Researcher: A cysteine sits in a strand of this site on the large ribosomal subunit protein uL15 from ray-finned fishes (Actinopteri), and the design facing it is an 88-residue minibinder.

The target sequence is: MRHYHLKRNTLFCPTINLDKLWTLVSEQTRVNYSKKPDGPAPIIDVVRAGFFKVLGKGKLPKQPVIVKAKYFSRRAEEKIKGVGGACVLTA

The starting design is: ESKLEVAIRILKQVIEVLEEEAPEGEDPVIIKLFLPKDPDKPSVVYVYRGKDADYPESYEGDELFRAKNIKEAIEILKEQLKKLEALQ

Predicted structure:
């Protein structure tokens, strides 16, 4: 049964930090993208994994990544920028 | 691959992602771009934020754009892509 967004529920915003971001993709996918630094960047959709907001704790591997989320903290944005990635809002 | 080439490739990919998900959203969109003026500069990072984001100050190479919706945001990104491609 899907949880409704109750009208009062400003507290429901599952978050994930950058240090856990890559755990959302399979290890084989991560390795395949790391072998092709000039190919398409991996796209990590945290909303499909059940998270709404990406926070900035931790380090990202130094490879471009496109992250899709409903929200990003400023720290997360800066670290994703630092590895040559992009932040994309998703509905 | 140069930093400019990375920026062009990533911007193209972001545009494609947004076009696949270009809902008829009514929320304003804030776009933060770091556009390299020099191909030896750091990679460009593209940030897509919703209407509630604070507006950070711009620095050399950081440009902030305000779009009224996703469709306008895509058009802005396409214009910036053309500018980057002209630097090649």
């Amino acid at each position: 049964m899907r949880h409704y967004h109750l009208k009062r529920n400003t507290l429901f915003c599952p978050t994930i930090n950058l240090d856990k971001l890559w755990t959302l993709v399979s290890e084989q996918t991560r390795v395949n993208y790391s072998k092709k630094p000039d190919g398409p960047a991996p796209i990590i959709d945290v909303v499909r994994a059940g998270f709404f907001k990406v926070l900035g704790k931790g380090k990202l591997p130094k490879q471009p990544v496109i992250v899709k989320a409903k929200y990003f903290s400023r720290r997360a944005e800066e670290k994703i920028k630092g590895v040559g990635g992009a932040c994309v809002l998703t509905a | 691959e140069s930093k400019l080439e990375v920026a062009i490739r990533i911007l193209k990919q972001v545009i494609e992602v947004l076009e696949e998900e270009a809902p008829e959203g009514e929320d304003p969109v804030i776009i933060k771009l770091f556009l390299p003026k020099d191909p030896d500069k750091p990679s460009v990072v593209y940030v897509y934020r919703g209407k509630d984001a604070d507006y950070p100050e711009s620095y050399e190479g950081d440009e902030l754009f305000r779009a009224k919706n996703i469709k306008e945001a895509i058009e802005i990104l396409k214009e910036q892509l053309k500018k980057l491609e002209a630097l090649q």

How is a swap judged?

Modeller: Structures and outcomes alike are computed, not measured, with each effect drawn from a comparison of predicted interfaces. Every mutant is built on the best design so far, the incumbent, and compared with it. Swaps are always in the binder.

Researcher: What comes of I10L, V44S, D52E and Y59R together?

Modeller: Predicted affinity rises, and this mutant becomes the incumbent. In the first helix, I10 only grazes the target, whereas L10 rests against target I66. In the second strand, V44 skims target G84 and G85, while S44 lies against target K81. Neither loop position, 52 or 59, holds a steady contact before or after. Elsewhere, binder P42 meets target V83 and G84, binder V45 gains a backbone hydrogen bond with target G85, and binder V14 leaves target V88. The fit seems closer, but no single swap can take the credit.

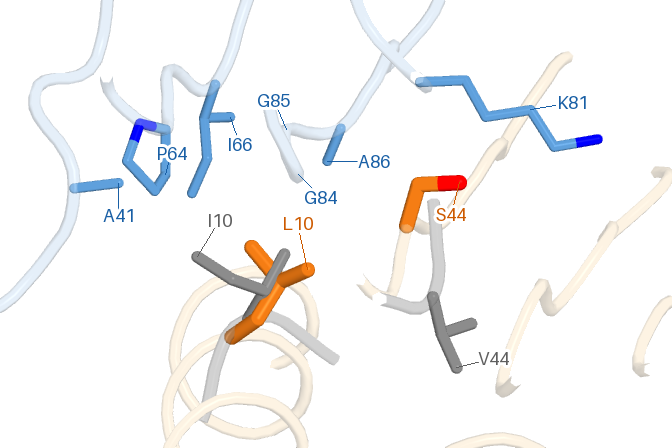
I10L and V44S near target I66, K81, G84 and G85, with old side chains gray, new ones orange and target residues blue. These views use one predicted model apiece and draw its polar contacts as dashes; the text counts only contacts that most of the models share.

Researcher: What about L10S?

Modeller: Predicted affinity falls steeply. L10 sits against target I66, and with serine there the binder cannot be placed with confidence. A small polar side chain probably cannot supply the hydrophobic cover that leucine gives I66.

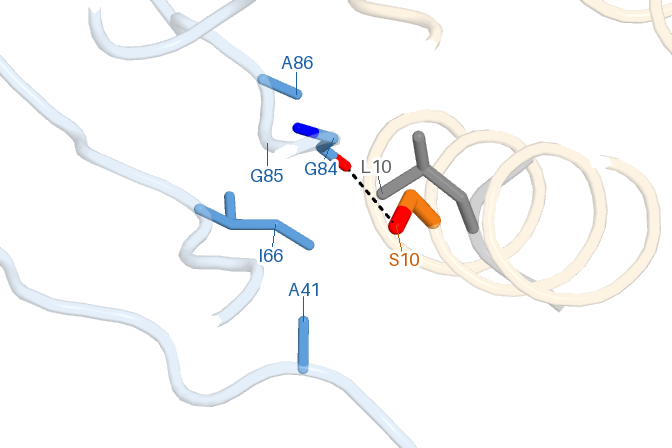
L10S, shown with target A41, I66 and G84 to A86.

Researcher: And V17M, further along that helix?

Modeller: This mutant has much lower predicted affinity. V17 leans on target K68, and methionine keeps that contact while reaching target I43, I66 and V88. The added contacts don't explain the loss, though the longer side chain may crowd the space between the helix and the target's sheet.

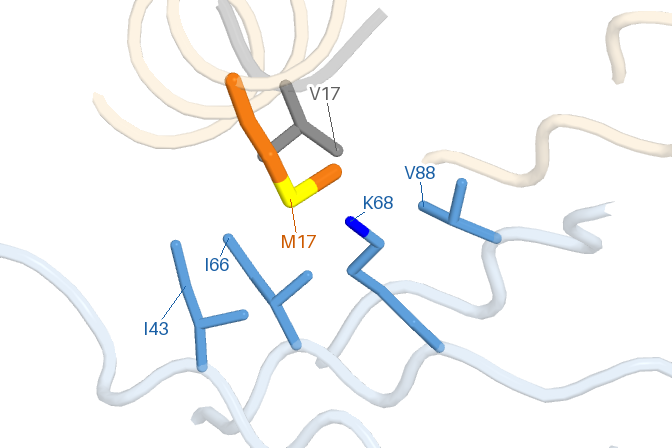
V17M among target I43, I66, K68 and V88.

Researcher: How does Q13A fare?

Modeller: It brings a large fall in predicted affinity. From the first helix, Q13 lies against target P40, A41 and I66 and hydrogen bonds to the A41 backbone. With alanine, no reliable binding arrangement emerges. A methyl group has neither glutamine's reach nor its amide, so both the packing and the bond may matter.

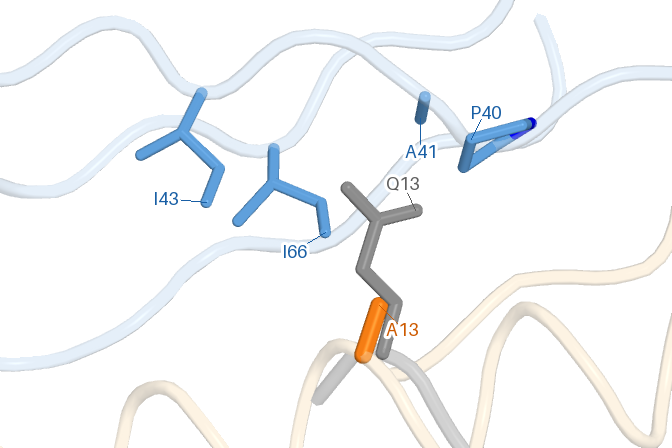
Q13A beside target P40, A41, I43 and I66.

Researcher: What does Y46N do in the second strand?

Modeller: Predicted affinity is higher, so the swap is carried forward. Y46 contacts target E77, K81 and the site's cysteine, C87, and hydrogen bonds to the E77 backbone. N46 stays against C87 and bonds to that residue's backbone instead. A short amide plausibly suits the edge of this target strand better than a bulky ring. The surroundings shift too: binder V14 and L18 meet target V88, and binder V29 meets target L89. Binder Y48 leaves L89, and binder V45 loses its backbone bonds with target G85 and C87.

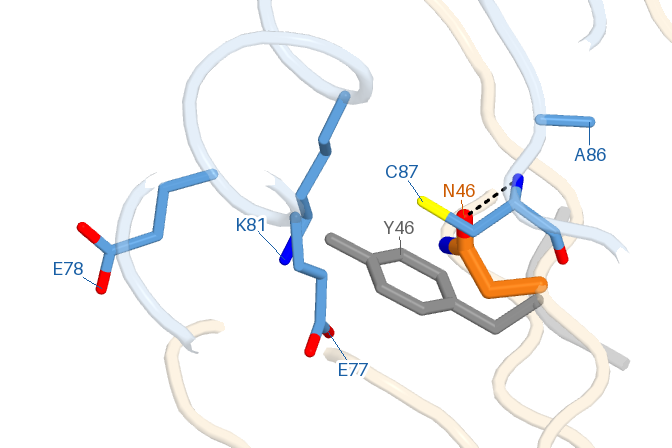
Y46N with target E77, E78, K81, A86 and C87.

Researcher: Suppose E1R, V29Q, Y48F and E57I come together.

Modeller: Predicted affinity falls. At the binder's tip, R1 still touches target D38 and removes the like-charge pairing that E1 has with it. However, V29Q in the first strand gives up target L89, and E57I in a loop loses a salt bridge with target R74. F48 keeps the ring against target F72, E77 and C87 and adds L89, but lacks the hydroxyl that bonds to E77. The losses seem to outweigh the gains, though their shares can't be separated.

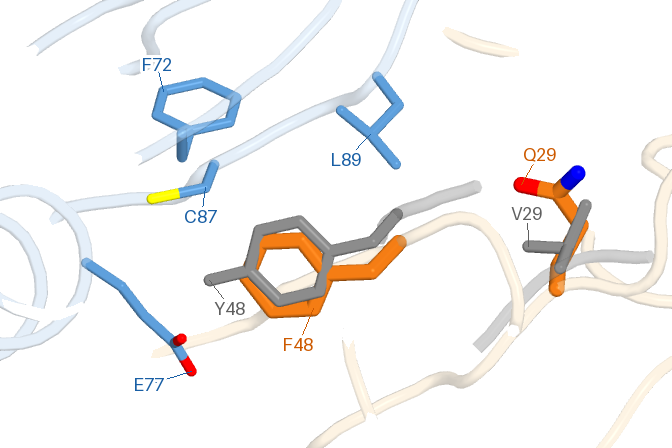
Y48F and V29Q with target F72, E77, C87 and L89.

Researcher: And R9M, K32R, R59M and E60V?

Modeller: The combination lowers predicted affinity. R9, in the first helix, hydrogen bonds to the backbone of target P37, D38 and G39, whereas methionine has no side-chain donor and simply rests on target P40. In the first strand, K32 forms a salt bridge with target E77 that arginine fails to keep, despite its charge. Loop positions 59 and 60 have little or no contact either way. Binder V6 gains target D38, but binder Y48 loses target F72 and its bond to E77. The missing polar contacts are a likely cause.

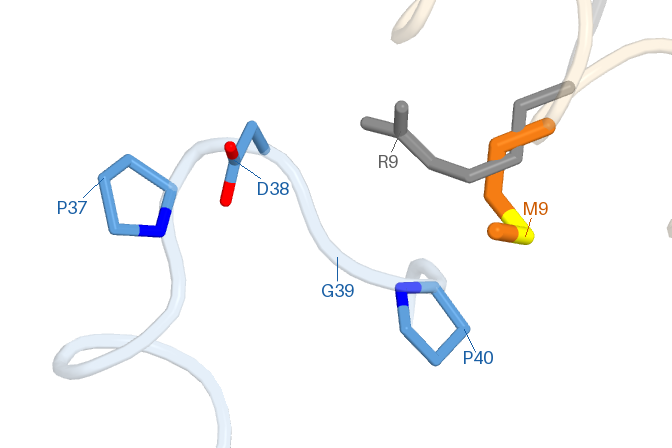
R9M beside target P37, D38, G39 and P40.

Researcher: What happens with P42R?

Modeller: Predicted affinity is far lower. This loop proline lies against target G82 and G84. Arginine keeps G84 and hydrogen bonds to the backbone of target V83, so the contacts hardly account for so large a drop. Perhaps proline's compact, rigid ring shapes the loop leading into the binder's second strand.

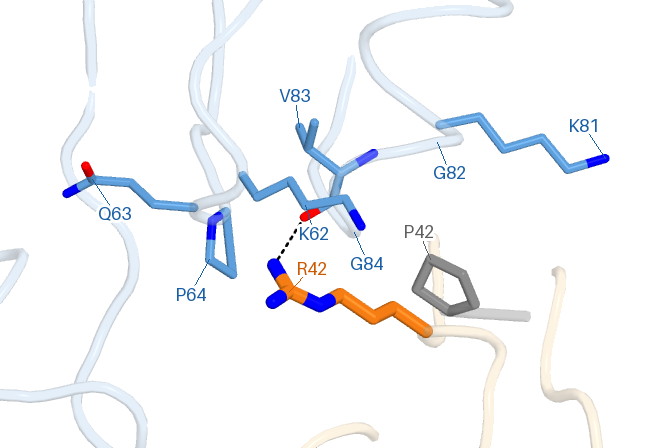
P42R with target K62 to P64 and K81 to G84.

Researcher: How about R9N, V17I, V45I and R49E?

Modeller: Predicted affinity is lower than the incumbent's. N9 only brushes target D38, losing arginine's bonds to that loop's backbone. I17 adds target I43 and I66 to its contact with K68. In the second strand, I45 gains a backbone bond with target C87, which valine only skims. E49 touches target L89 and ends R49's like-charge pairing with target K70, but drops its bond to the backbone of target T90. Shortening residue 9 may be costly, although this mutant doesn't isolate it.

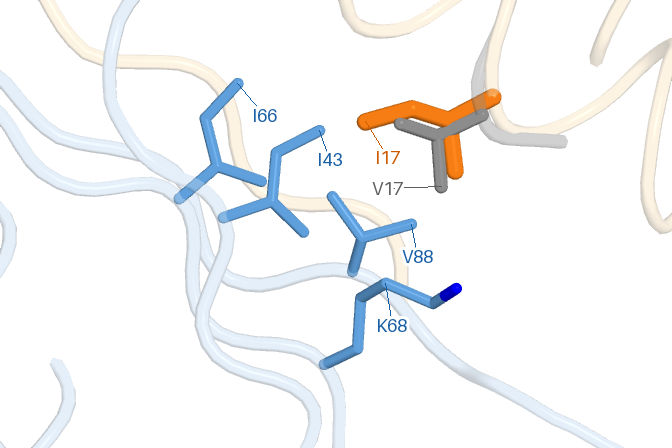
V17I among target I43, I66, K68 and V88.

Researcher: What does reversing a charge with E57R do?

Modeller: Predicted affinity is essentially unchanged, and the incumbent stays. E57 forms a salt bridge with target R74, while arginine finds no lasting partner. That bridge apparently contributes little, as is common for charge pairs exposed to water.

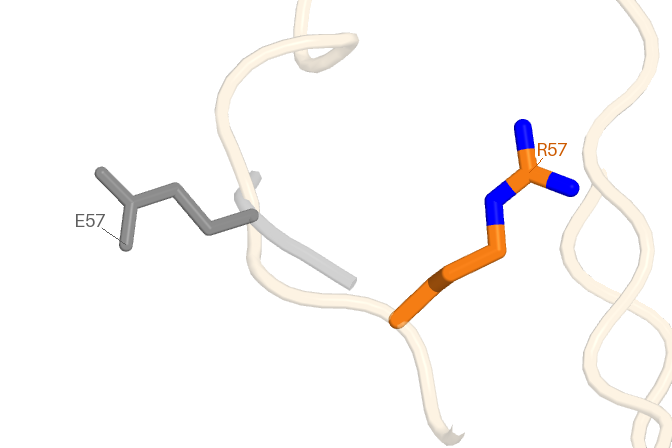
E57R with the old binder laid onto the new pose and no target residue close enough to draw.

Researcher: And R9N, Q13H, K32N and N46Q as a set?

Modeller: Predicted affinity falls sharply. N9 lets go of the target loop from P37 to G39, and N32 trades the salt bridge with target E77 for a faint touch on K81. H13 preserves the bond to the backbone of target A41 and adds target I43. Q46 still touches target C87 but no longer bonds to it. Binder V45 gains a backbone bond with C87, while binder R49 loses its bond to target T90. Side-chain length probably matters for placing these polar groups, but no one swap can be blamed.

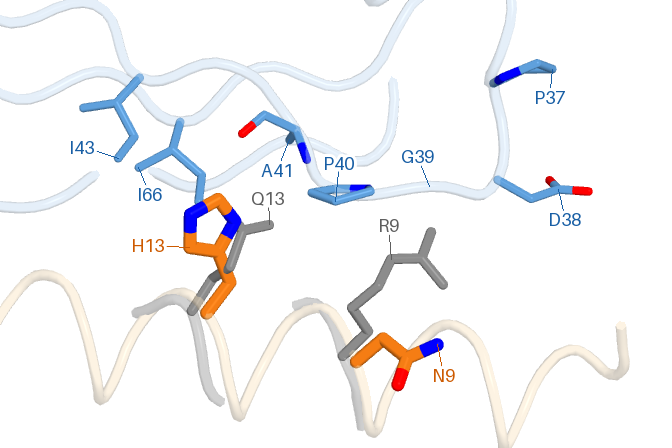
Q13H and R9N with target P37 to A41, I43 and I66.

Researcher: What about L18F alone?

Modeller: Much lower predicted affinity follows. L18, in the first helix, sits against target V88, which phenylalanine scarcely reaches. Binder V14 also loses V88, binder V29 loses target L89, and binder R49 loses its bond to target T90, while binder Y48 and Y55 settle on L89. The ring may be too bulky here, disturbing how the helix and sheet meet the target.

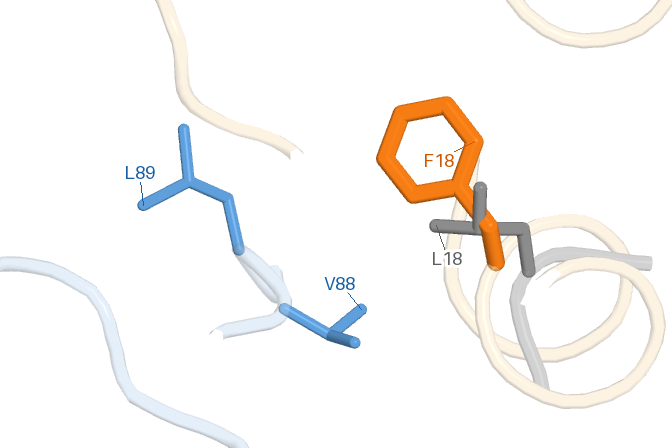
L18F near target V88 and L89.

Researcher: How do E1D, F34V, R49L and P56F turn out?

Modeller: Predicted affinity falls a long way, and the binder's placement becomes uncertain. In the incumbent, E1 touches target D38, first-strand F34 lies against target K81, R49 bonds to target T90, and loop residue P56 grazes target E77. Removing a ring from beside the lysine's hydrocarbon stem could hurt, but there are no trustworthy new contacts to check that against.

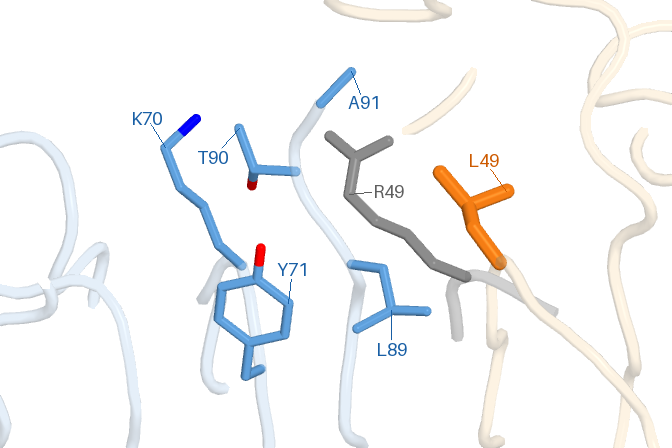
R49L with target K70, Y71, L89, T90 and A91.

Researcher: What of Q13Y, L18W, V45Y and Y48R?

Modeller: For this mutant, predicted affinity is far lower, with no dependable pose. Large rings replace Q13 at target A41, L18 at target V88, and V45, which skims target G85 to C87. Arginine replaces the Y48 ring that lies against target F72, E77 and C87. Crowding is a reasonable guess, consistent with L18F.

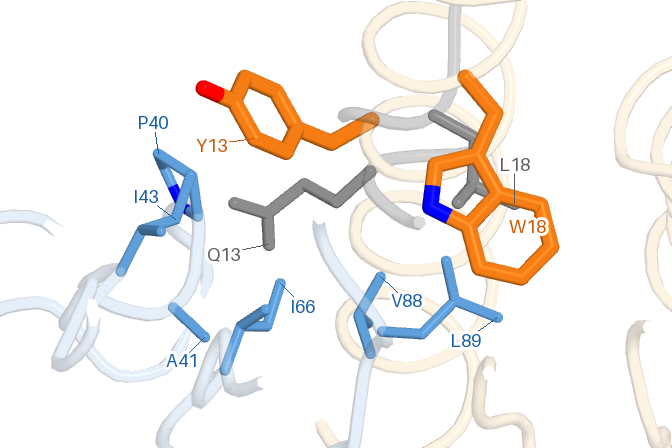
Q13Y and L18W laid onto the earlier design's pose, with target P40, A41, I43, I66, V88 and L89.

Researcher: And L18F combined with V45S, E57D and I70T?

Modeller: Again predicted affinity falls heavily, and the complex has no convincing arrangement. Beforehand, L18 meets target V88, V45 skims the target around C87, E57 pairs with target R74, and I70 in the second helix rests on target L89. L18F is damaging alone and could suffice, so this says little about the other swaps.

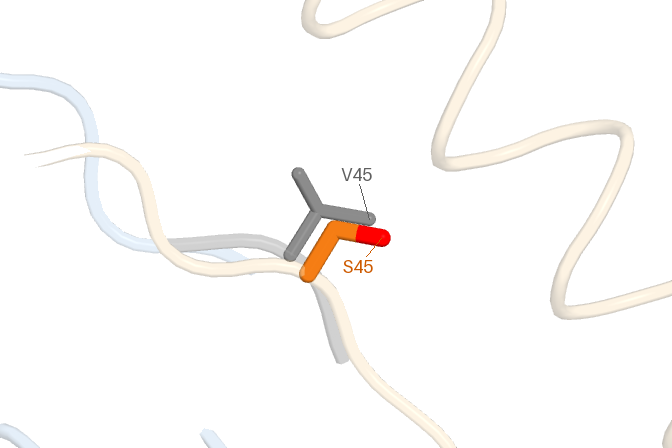
V45S, with no target residue close enough to draw.

Researcher: What does I30A do in the first strand?

Modeller: Predicted affinity rises, and the swap is kept. Neither isoleucine nor alanine has a steady target contact here, so the effect is presumably indirect. Binder Y48 gains target L89, and binder E52 gains target Y71 and L89, while binder V14 and L18 leave target V88 and binder V29 leaves L89. A smaller side chain may let the binder's sheet settle differently.

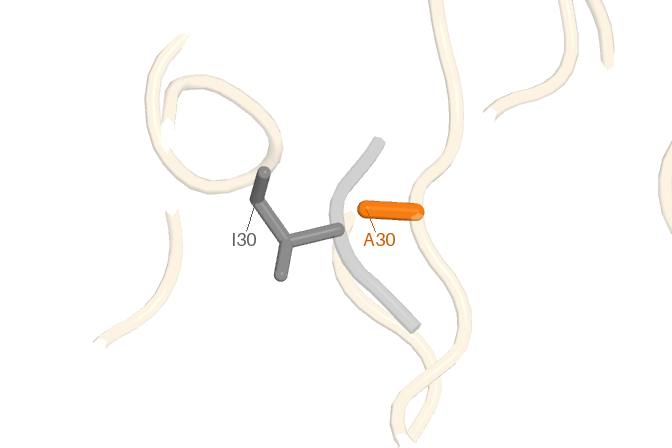
I30A, with no target residue near enough to be shown.

Researcher: Which design is best overall?

Modeller: The one carrying I10L, I30A, V44S, Y46N, D52E and Y59R. Its predicted affinity is far higher than the starting design's, and its interface is modelled with confidence.

Its sequence is: ESKLEVAIRLLKQVIEVLEEEAPEGEDPVAIKLFLPKDPDKPSSVNVYRGKEADYPESREGDELFRAKNIKEAIEILKEQLKKLEALQ

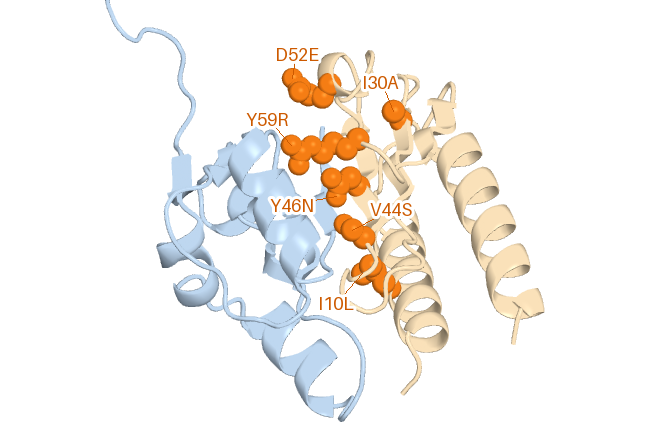
The whole final complex, with the target pale blue, the binder pale orange and side chains that differ from the start as orange spheres.

Researcher: So what does this target want from a binder?

Modeller: The predictions favor a binder strand paired with the target's cysteine-bearing strand. Binder V47 makes backbone bonds with target C87 and L89, the short polar S44 and N46 bond to the backbone of target G85 and C87, and Y48 offers a ring to target L89 and a hydroxyl to E77. On the binder's helix, they favor arginine at 9 and glutamine at 13 for the target loop's backbone, leucine at 10 for target I66, and a compact valine at 17. Proline is preferred at 42, and alanine at 30.

Along the target's helix, binder F34 rests on K81, and binder K32, R59 and D62 pair with target E77, E78 and K81, though none of these is tested alone. Binder E57's bridge appears dispensable. The predictions argue against serine at 10, alanine at 13, extra bulk at 17 or 18, and arginine at 42, even where the new side chain adds contacts.